Biochemist: Our target is a Hedgehog/Intein (Hint) domain-containing protein from Rhodobacterales, possibly just one domain of it: MHPQLVPHLAPLPRATGRSRPTGLVPGTLVETESGEMPVEFLLAGDRIRTAHGLVELRGVSTLQALDADMVVIAAGAPVGEQQRSGAPVVVPAHQKVLVRDWRAMILHGQAQMLTPALSLVDDVLVRRETRASQRLIRLHFDTPQVVRAGGLDLACARSATPRRPEPLRALH

The starting design is a 68-residue minibinder: MRRRRLTEREKAEWFREAMRKAEERARENGLSGEEAARMLRKFRRFLLTYLELQDEDDDELLEFLRRR

Computed backbone of the complex, before any changes:
Amino acid sequence: MHPQLVPHLAPLPRATGRSRPTGLVPGTLVETESGEMPVEFLLAGDRIRTAHGLVELRGVSTLQALDADMVVIAAGAPVGEQQRSGAPVVVPAHQKVLVRDWRAMILHGQAQMLTPALSLVDDVLVRRETRASQRLIRLHFDTPQVVRAGGLDLACARSATPRRPEPLRALH
Amino acid sequence: MRRRRLTEREKAEWFREAMRKAEERARENGLSGEEAARMLRKFRRFLLTYLELQDEDDDELLEFLRRR
């Protein structure tokens, strides 16, 4: 006997927050020990420049986001009081950016804050757009990190994915 | 006792306090009239987006960054 449930009468799970992808768009230049490198070329073991110095990358994963809300940040766009992007960079709307400006003092009594990229939209140098499909690359570290990419400081929060030994590095 | 997740009332109070502080900053910087109004409108738009998308994990990362 199989159970006959009527799931269409129950609320379907909505992927709020969790389906709001984060990650780096291919072509995004990440600062590493050896200089800037497109994110899609990074491998486990590479040393990435972070807010706390050089940190070893533990792994890389990818996902495909559909109907993705993206924020396009032109080169030189003001992202904080004395912060400007260095190169053009595209990030998901929910991507957290570390900024240093007066708003951090008002909101947190601190010199810096994390803010979603969507909050930085000014419709001049920082604009929102929807992409039908966008590949995103996620960098995995043992601890949460802020990486330098495109002249911005981008949060790489710890993934909810269970940790495994570095299989990508040990393919051979 | 406050939790990591704010109630709607707490968000509204924090929003108003943040706007009050922004108004004070506009005065301290000598902005008046249209300059202050533009600055406050931009801050209000930013703040609404910021509060809507605030994540509990952001506090953990900020605390980690402060250890140095």

Where does it sit?

Structural biologist: Its three helices lie against a surface of target helices, strands and loops, where hydrophobic side chains mix with polar and charged ones. Every structure and effect on binding I describe is a computed prediction, not a laboratory measurement.

Biochemist: Real talk, is Y50M with L65P bad news for binding?

Structural biologist: Yes, predicted binding suffers. Y50, in the binder's second helix, rests against target L107 and T115 and hydrogen-bonds to H108, whereas methionine only grazes the surface. In the third helix, proline gives up leucine's contacts with target H52, L98 and V146, and may distort the backbone. The starting design remains the current lead.

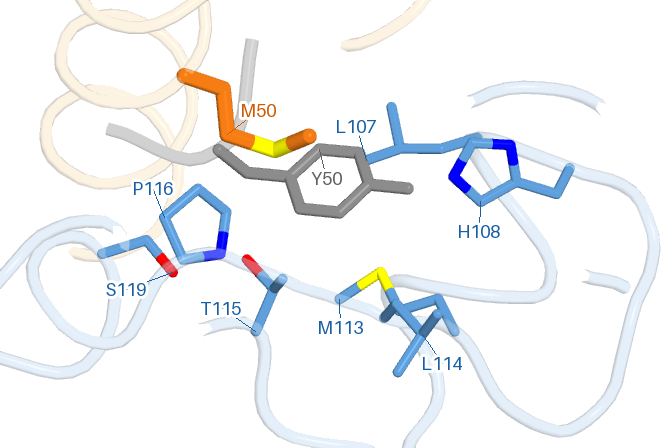
Y50M near target L107, H108 and T115, with the old side chain gray, the new one orange and target residues blue. The close-ups each come from a single predicted structure, whose polar contacts are dashed; the discussion ignores those that don't recur across predictions.

Biochemist: Does the A22K, T49I variant retain, exceed or fall short of the current lead's binding?

Structural biologist: It is predicted to fall far short, with no reliable placement on the target. Binder A22 originally brushes target W102 and I106, while T49 meets target L118 and S119. A long lysine might crowd the first spot, but the changes aren't separated.

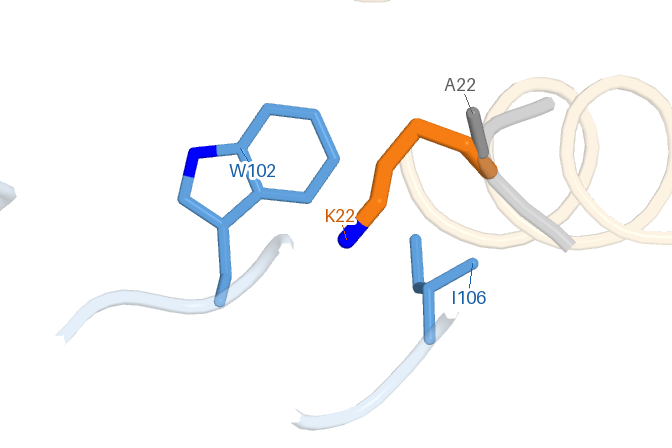
A22K, laid onto the earlier design's pose, beside target W102 and I106.

Biochemist: Would a variant with Y50E, D55Q, L62I and F64W be preferred for engaging the target?

Structural biologist: No, neither it nor the current lead is predicted to bind better. Glutamate trades target L107 and H108 for hydrogen bonds to T115 and S119. Glutamine bonds to target H94, and tryptophan to H52. However, isoleucine loses target M113 and L114, and the salt bridge to target K96 passes from binder D58 to D57. Gains and losses may cancel.

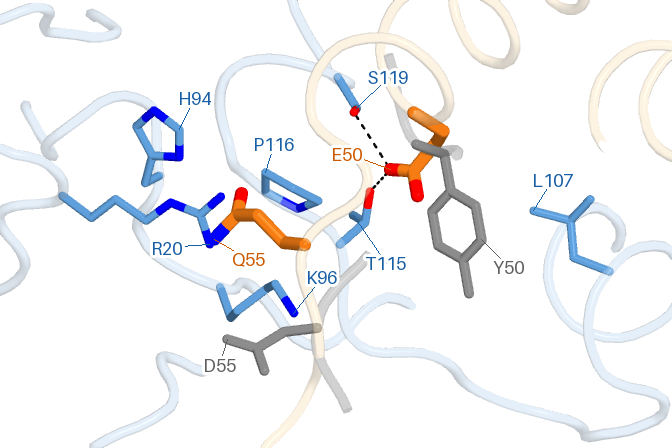
Y50E and D55Q with target H94, K96, T115 and S119.

Biochemist: Is F43Y with L47Y harmful or helpful?

Structural biologist: Very harmful, the prediction suggests, and no dependable complex emerges. In the current lead, F43 lies against target W102 and R103, and L47 against target L107. Tyrosines add hydroxyls and bulk that this largely hydrophobic patch may not accommodate.

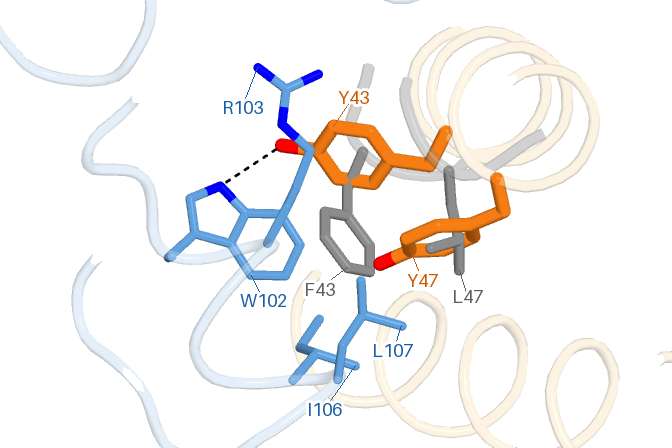
F43Y and L47Y with target W102, R103 and L107.

Biochemist: Do E56D, L61T, L62M and F64Y together weaken or strengthen the association?

Structural biologist: They strengthen it in the model, and all four third-helix changes enter the current lead. Flexible methionine keeps target M113 and L114 while adding L98 and Q112. Tyrosine keeps target H52, reaches P144 and hydrogen-bonds to T143. Threonine covers less than leucine did, and position 56 makes no lasting contact either way. The wider reach at 62 and 64 may explain the gain, though the binder also shifts.

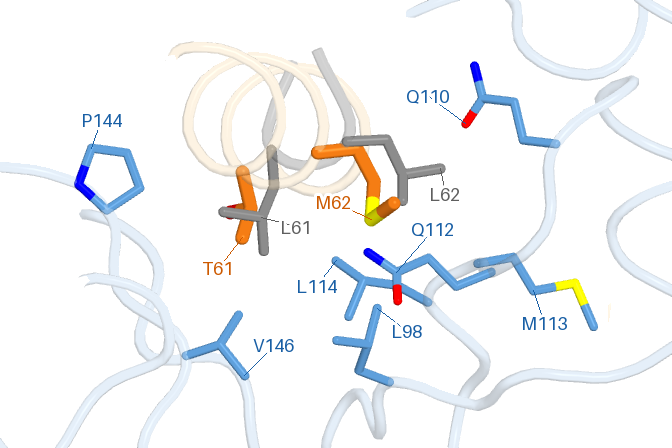
L61T and L62M with target L98, Q112, L114 and P144.

Biochemist: Is F46W with L47Q bad news?

Structural biologist: Yes, predicted binding drops sharply, and the binder's position becomes uncertain. Its F46 nestles among target R103, L107, M113 and S119. Tryptophan may be too large there, while glutamine puts a polar group where leucine met target L107.

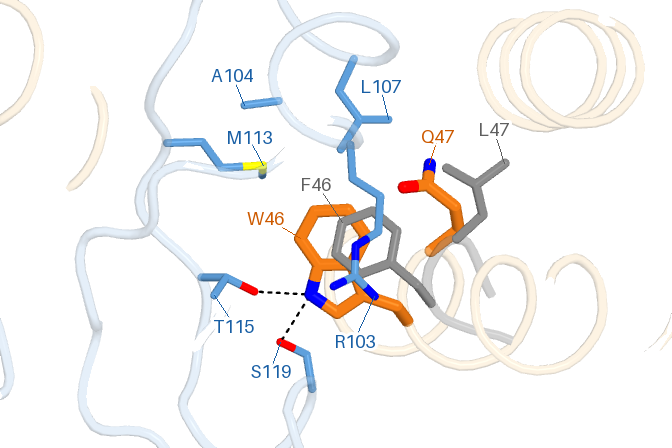
F46W and L47Q with target R103, L107 and M113.

Biochemist: Does T49I with D57E match, exceed or fall short of the current lead?

Structural biologist: It exceeds it in predicted binding, and both changes carry forward. Isoleucine touches the same target L118 and S119 as threonine, and plausibly suits the leucine better. Position 57 moves from target A157 to R158, and binder R45 gains a hydrogen bond to the backbone of target V121. This also makes A22K the likelier culprit in the earlier pairing with T49I.

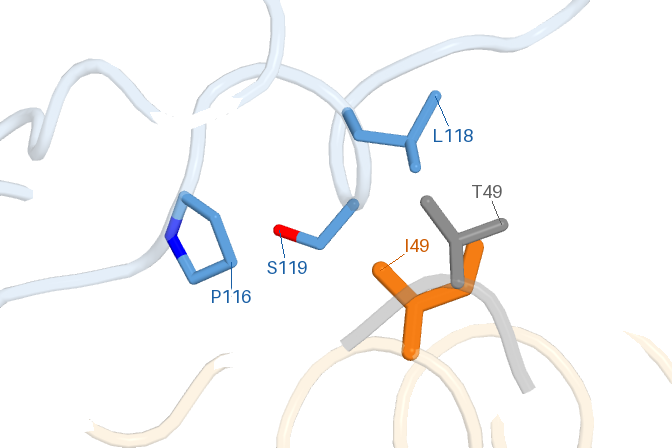
T49I beside target P116, L118 and S119.

Biochemist: Would the E8D, F15L, F43Y, R66H variant be preferred?

Structural biologist: No, the current lead is expected to bind far better. Histidine still touches target Q110 but loses arginine's hydrogen bond. Tyrosine keeps target W102 and R103, and binder positions 8 and 15 have no persistent contact before or after. The contacts don't explain so large a drop.

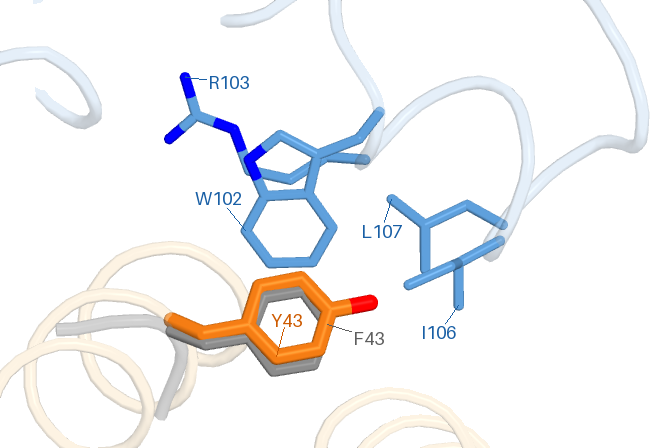
F43Y beside target W102, R103 and I106.

Biochemist: Is I49N with D58W helpful or harmful?

Structural biologist: Very harmful, going by the model. Tryptophan stays against target K96 and L114 but cannot form aspartate's salt bridge to that lysine. Asparagine gains a hydrogen bond to the backbone of target L118, yet offers its side chain less hydrophobic surface. Either loss could matter.

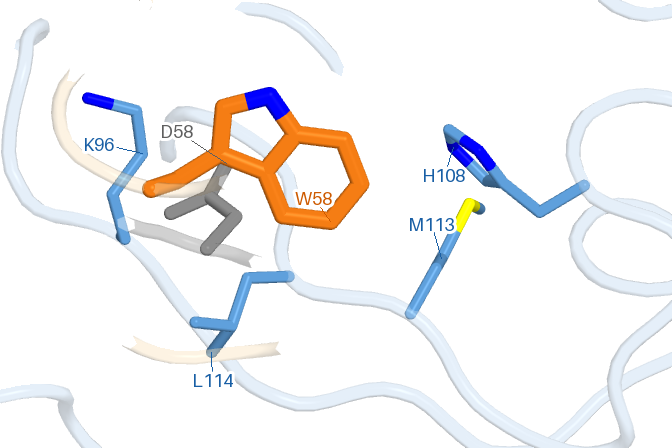
D58W beside target K96 and L114.

Biochemist: Do L48R and L53A weaken or strengthen the association?

Structural biologist: Neither, as modelled. Binder L48 only skims target L9, so arginine has little to lose. Alanine at 53 gives up target H94 and L118 but keeps P116 and the backbone hydrogen bond to K96, which may be why a small side chain suffices. Neither change is kept.

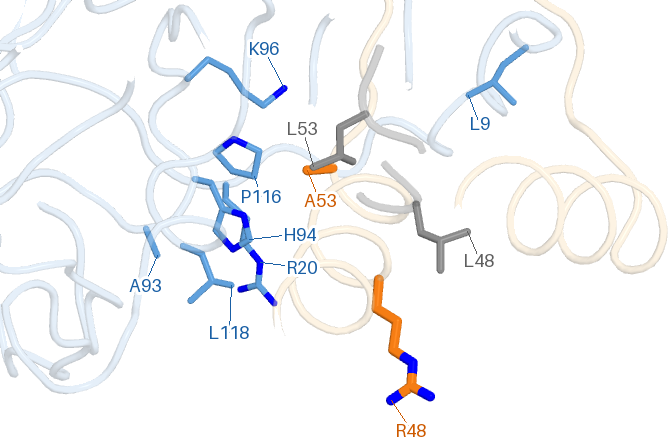
L53A and L48R with target L9, H94, K96 and P116.

Biochemist: Frankly, is Y50D with E52A bad news?

Structural biologist: Yes, computed binding suffers. Aspartate hydrogen-bonds to target T115 but loses L107 and H108, and binder F46 also slips off L107. Alanine loses target L12. Uncovering L107 may be costly, although the glutamate variant at 50 holds level, perhaps helped by its other changes.

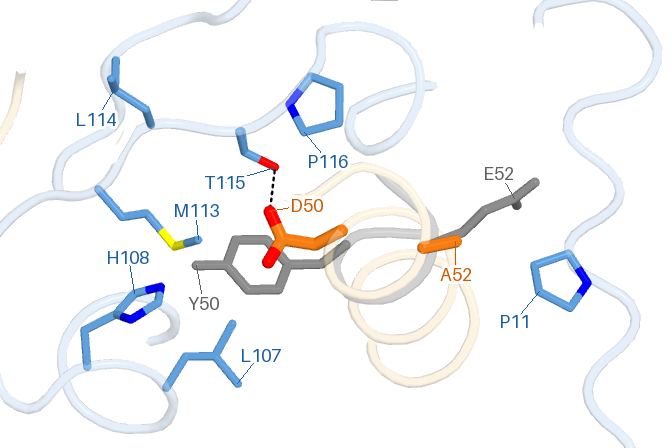
Y50D and E52A with target L107, H108 and T115.

Biochemist: Does the F46Q, L47Y, E57H, D58V variant retain, exceed or fall short of the current lead's binding?

Structural biologist: It falls far short in the prediction, with no trustworthy arrangement to inspect. It replaces two hydrophobic partners of target L107 and the acids beside target R158 and K96, so packing and charge pairing probably both suffer.

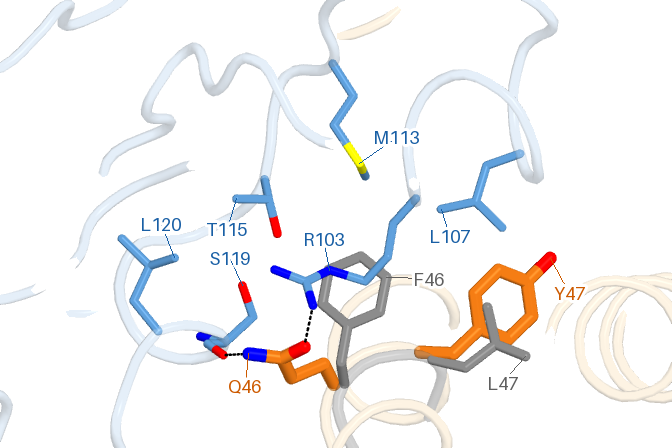
F46Q and L47Y with target R103, L107 and M113.

Biochemist: Would R16V with I49M be preferred over the current lead?

Structural biologist: No, the current lead is predicted to bind better. Binder position 16 has no regular target partner either way. Methionine still meets target L118 and S119, but binder R45 loses its bond to target V121. Branched isoleucine may fit more snugly.

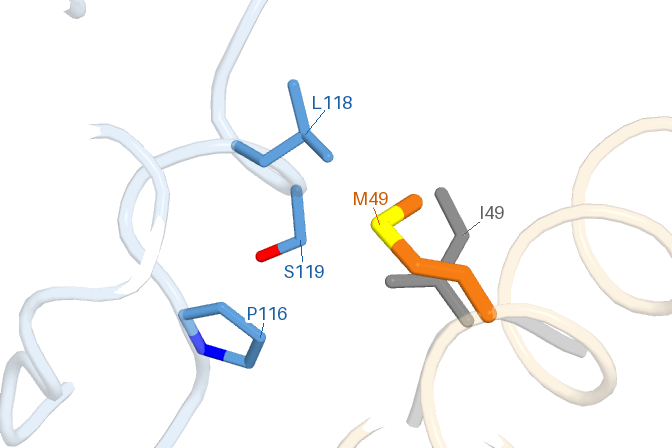
I49M beside target P116, L118 and S119.

Biochemist: Is F46Y with L51W harmful or helpful?

Structural biologist: Strongly harmful, by prediction. Tyrosine gains a hydrogen bond to target T115 but loses L107, and tryptophan loses leucine's contact with target L9. Binder R45 also lets go of target V121. The hydroxyl may draw the ring out of its hydrophobic seat, so a new hydrogen bond need not be a net gain.

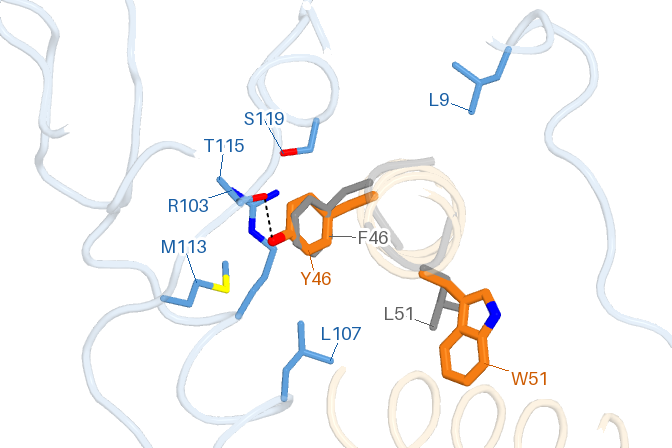
F46Y and L51W with target L9, L107 and T115.

Biochemist: Does F46L with E57D weaken or strengthen the association?

Structural biologist: It greatly weakens the modelled association, leaving no convincing placement. Aspartate shortens the side chain beside target R158, but earlier leads dock with it. That points toward F46L, since leucine may not fill the ring's space among target R103, L107, M113 and S119.

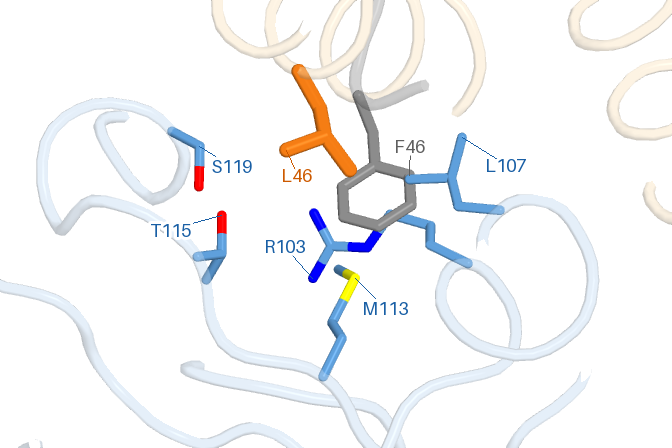
F46L among target R103, L107, M113 and S119.

Biochemist: Is K21N with D55T bad news for binding?

Structural biologist: No, good news: predicted binding rises, and this becomes the current lead. Asparagine, in the first helix, keeps target I106 and adds V6. Threonine, in a loop, meets target G17, whereas aspartate only brushed K96. The binder shifts, and its R3 and R4 hydrogen-bond to the backbone of target P13 and R14. Engaging that N-terminal stretch may be the benefit, though neither change can take sole credit.

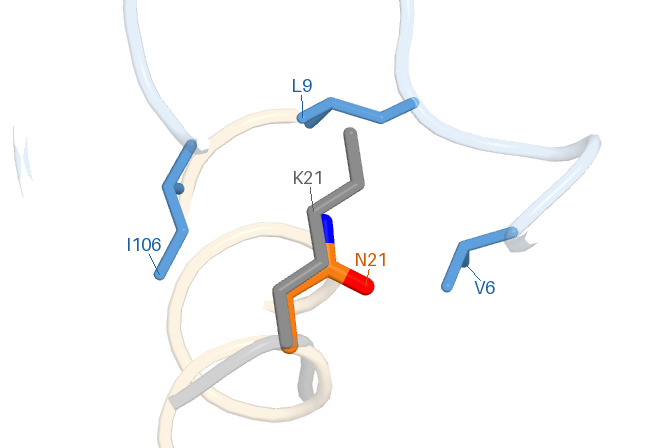
K21N, with the old binder laid onto the new pose, beside target V6, L9 and I106.

Biochemist: Does R45K with D59A match, exceed or fall short of that?

Structural biologist: It falls short in predicted binding. Either side chain at 45 only skims the target around V121, and position 59 has no stable contact. The bonds from binder R3 and R4 to the target's backbone disappear, suggesting an indirect effect.

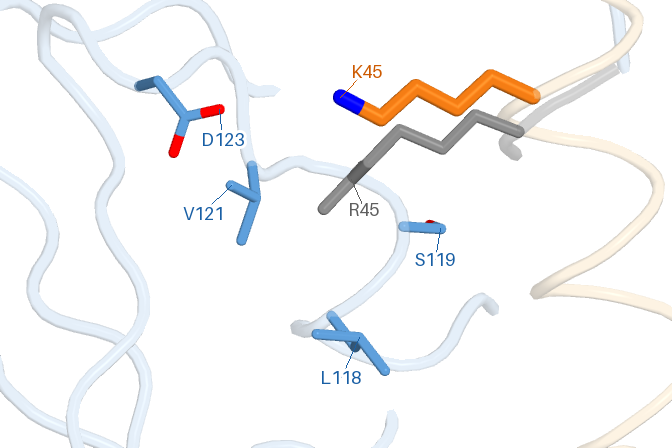
R45K near target L118, S119, V121 and D123.

Biochemist: Would the R38E, L47A variant be preferred?

Structural biologist: No, the current lead has better computed binding. Binder position 38 stays off the interface, while alanine, presumably too short, loses target L107. Elsewhere, binder A22 loses target W102, and some N-terminal contacts go too.

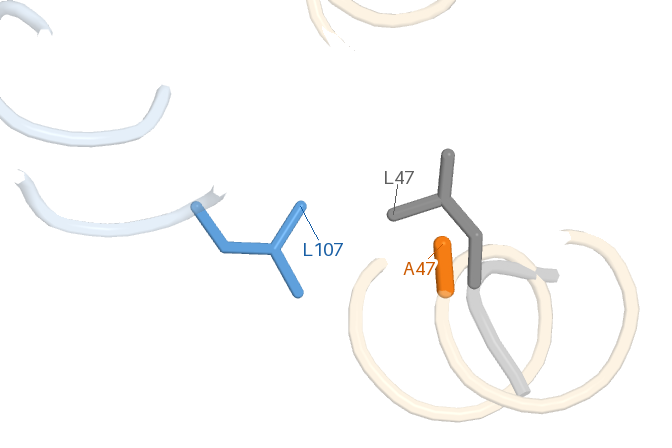
L47A beside target L107.

Biochemist: Is R25Y with R45K harmful or helpful?

Structural biologist: Neither, the prediction suggests, so the current lead stays. Tyrosine keeps target W102, adds L5 and replaces arginine's salt bridge to E81 with a hydrogen bond, plausibly an even trade. Lysine at 45 gives up only glancing contacts.

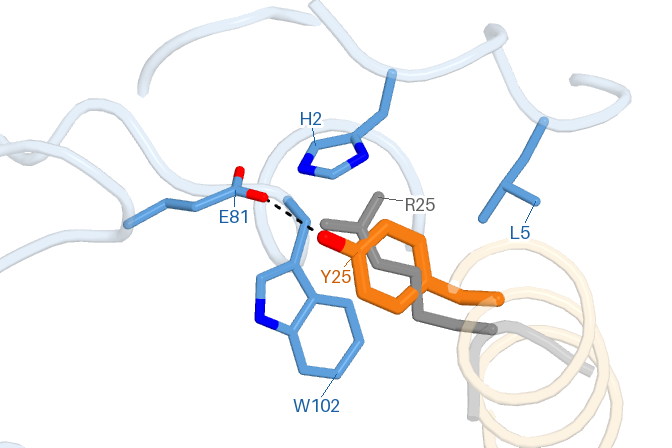
R25Y with target L5, E81 and W102.

Biochemist: So which design comes out best?

Structural biologist: The one carrying K21N, T49I, D55T, E56D, D57E, L61T, L62M and F64Y. It has a confidently modelled interface and is predicted to bind far better than the start: MRRRRLTEREKAEWFREAMRNAEERARENGLSGEEAARMLRKFRRFLLIYLELQTDEDDETMEYLRRR

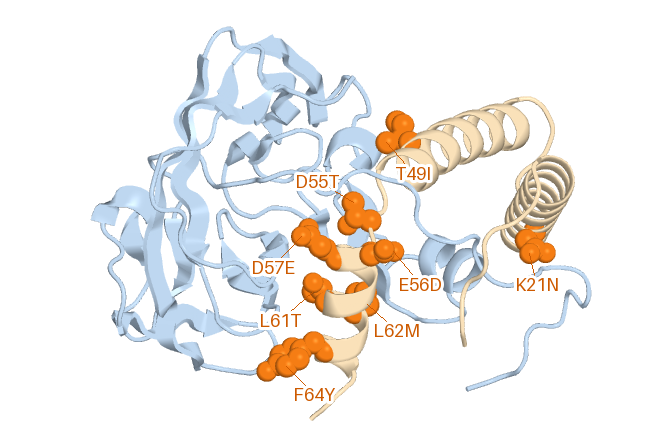
The whole final complex, with the target pale blue, the binder pale orange and side chains that differ from the start as orange spheres.

Biochemist: What does this target want from a binder?

Structural biologist: The predictions favor a hydrophobic face on the second helix, with F43, F46 and L47 covering target W102, R103, L107 and M113. Binder Y50 adds packing and a hydrogen bond to target H108, and isoleucine at 49 suits target L118.

On the third helix, they favor aspartate at 58 for target K96, methionine at 62 for target L98, M113 and L114, and tyrosine at 64 for target H52 and T143. Leucine at 65 covers target L98 and V146. Small polar residues at 21 and 55 accompany extra contacts with the target's N-terminal stretch, while positions 25, 48 and 53 look more forgiving.

Because the changes come in groups, these preferences are inferences. The predictions argue most strongly against replacing F46, since every variant that does so fares far worse, whether the substitute is larger, smaller or more polar. They also discourage tyrosine at 43, replacing L47, lysine at 22, proline at 65 and removing the acid at 58.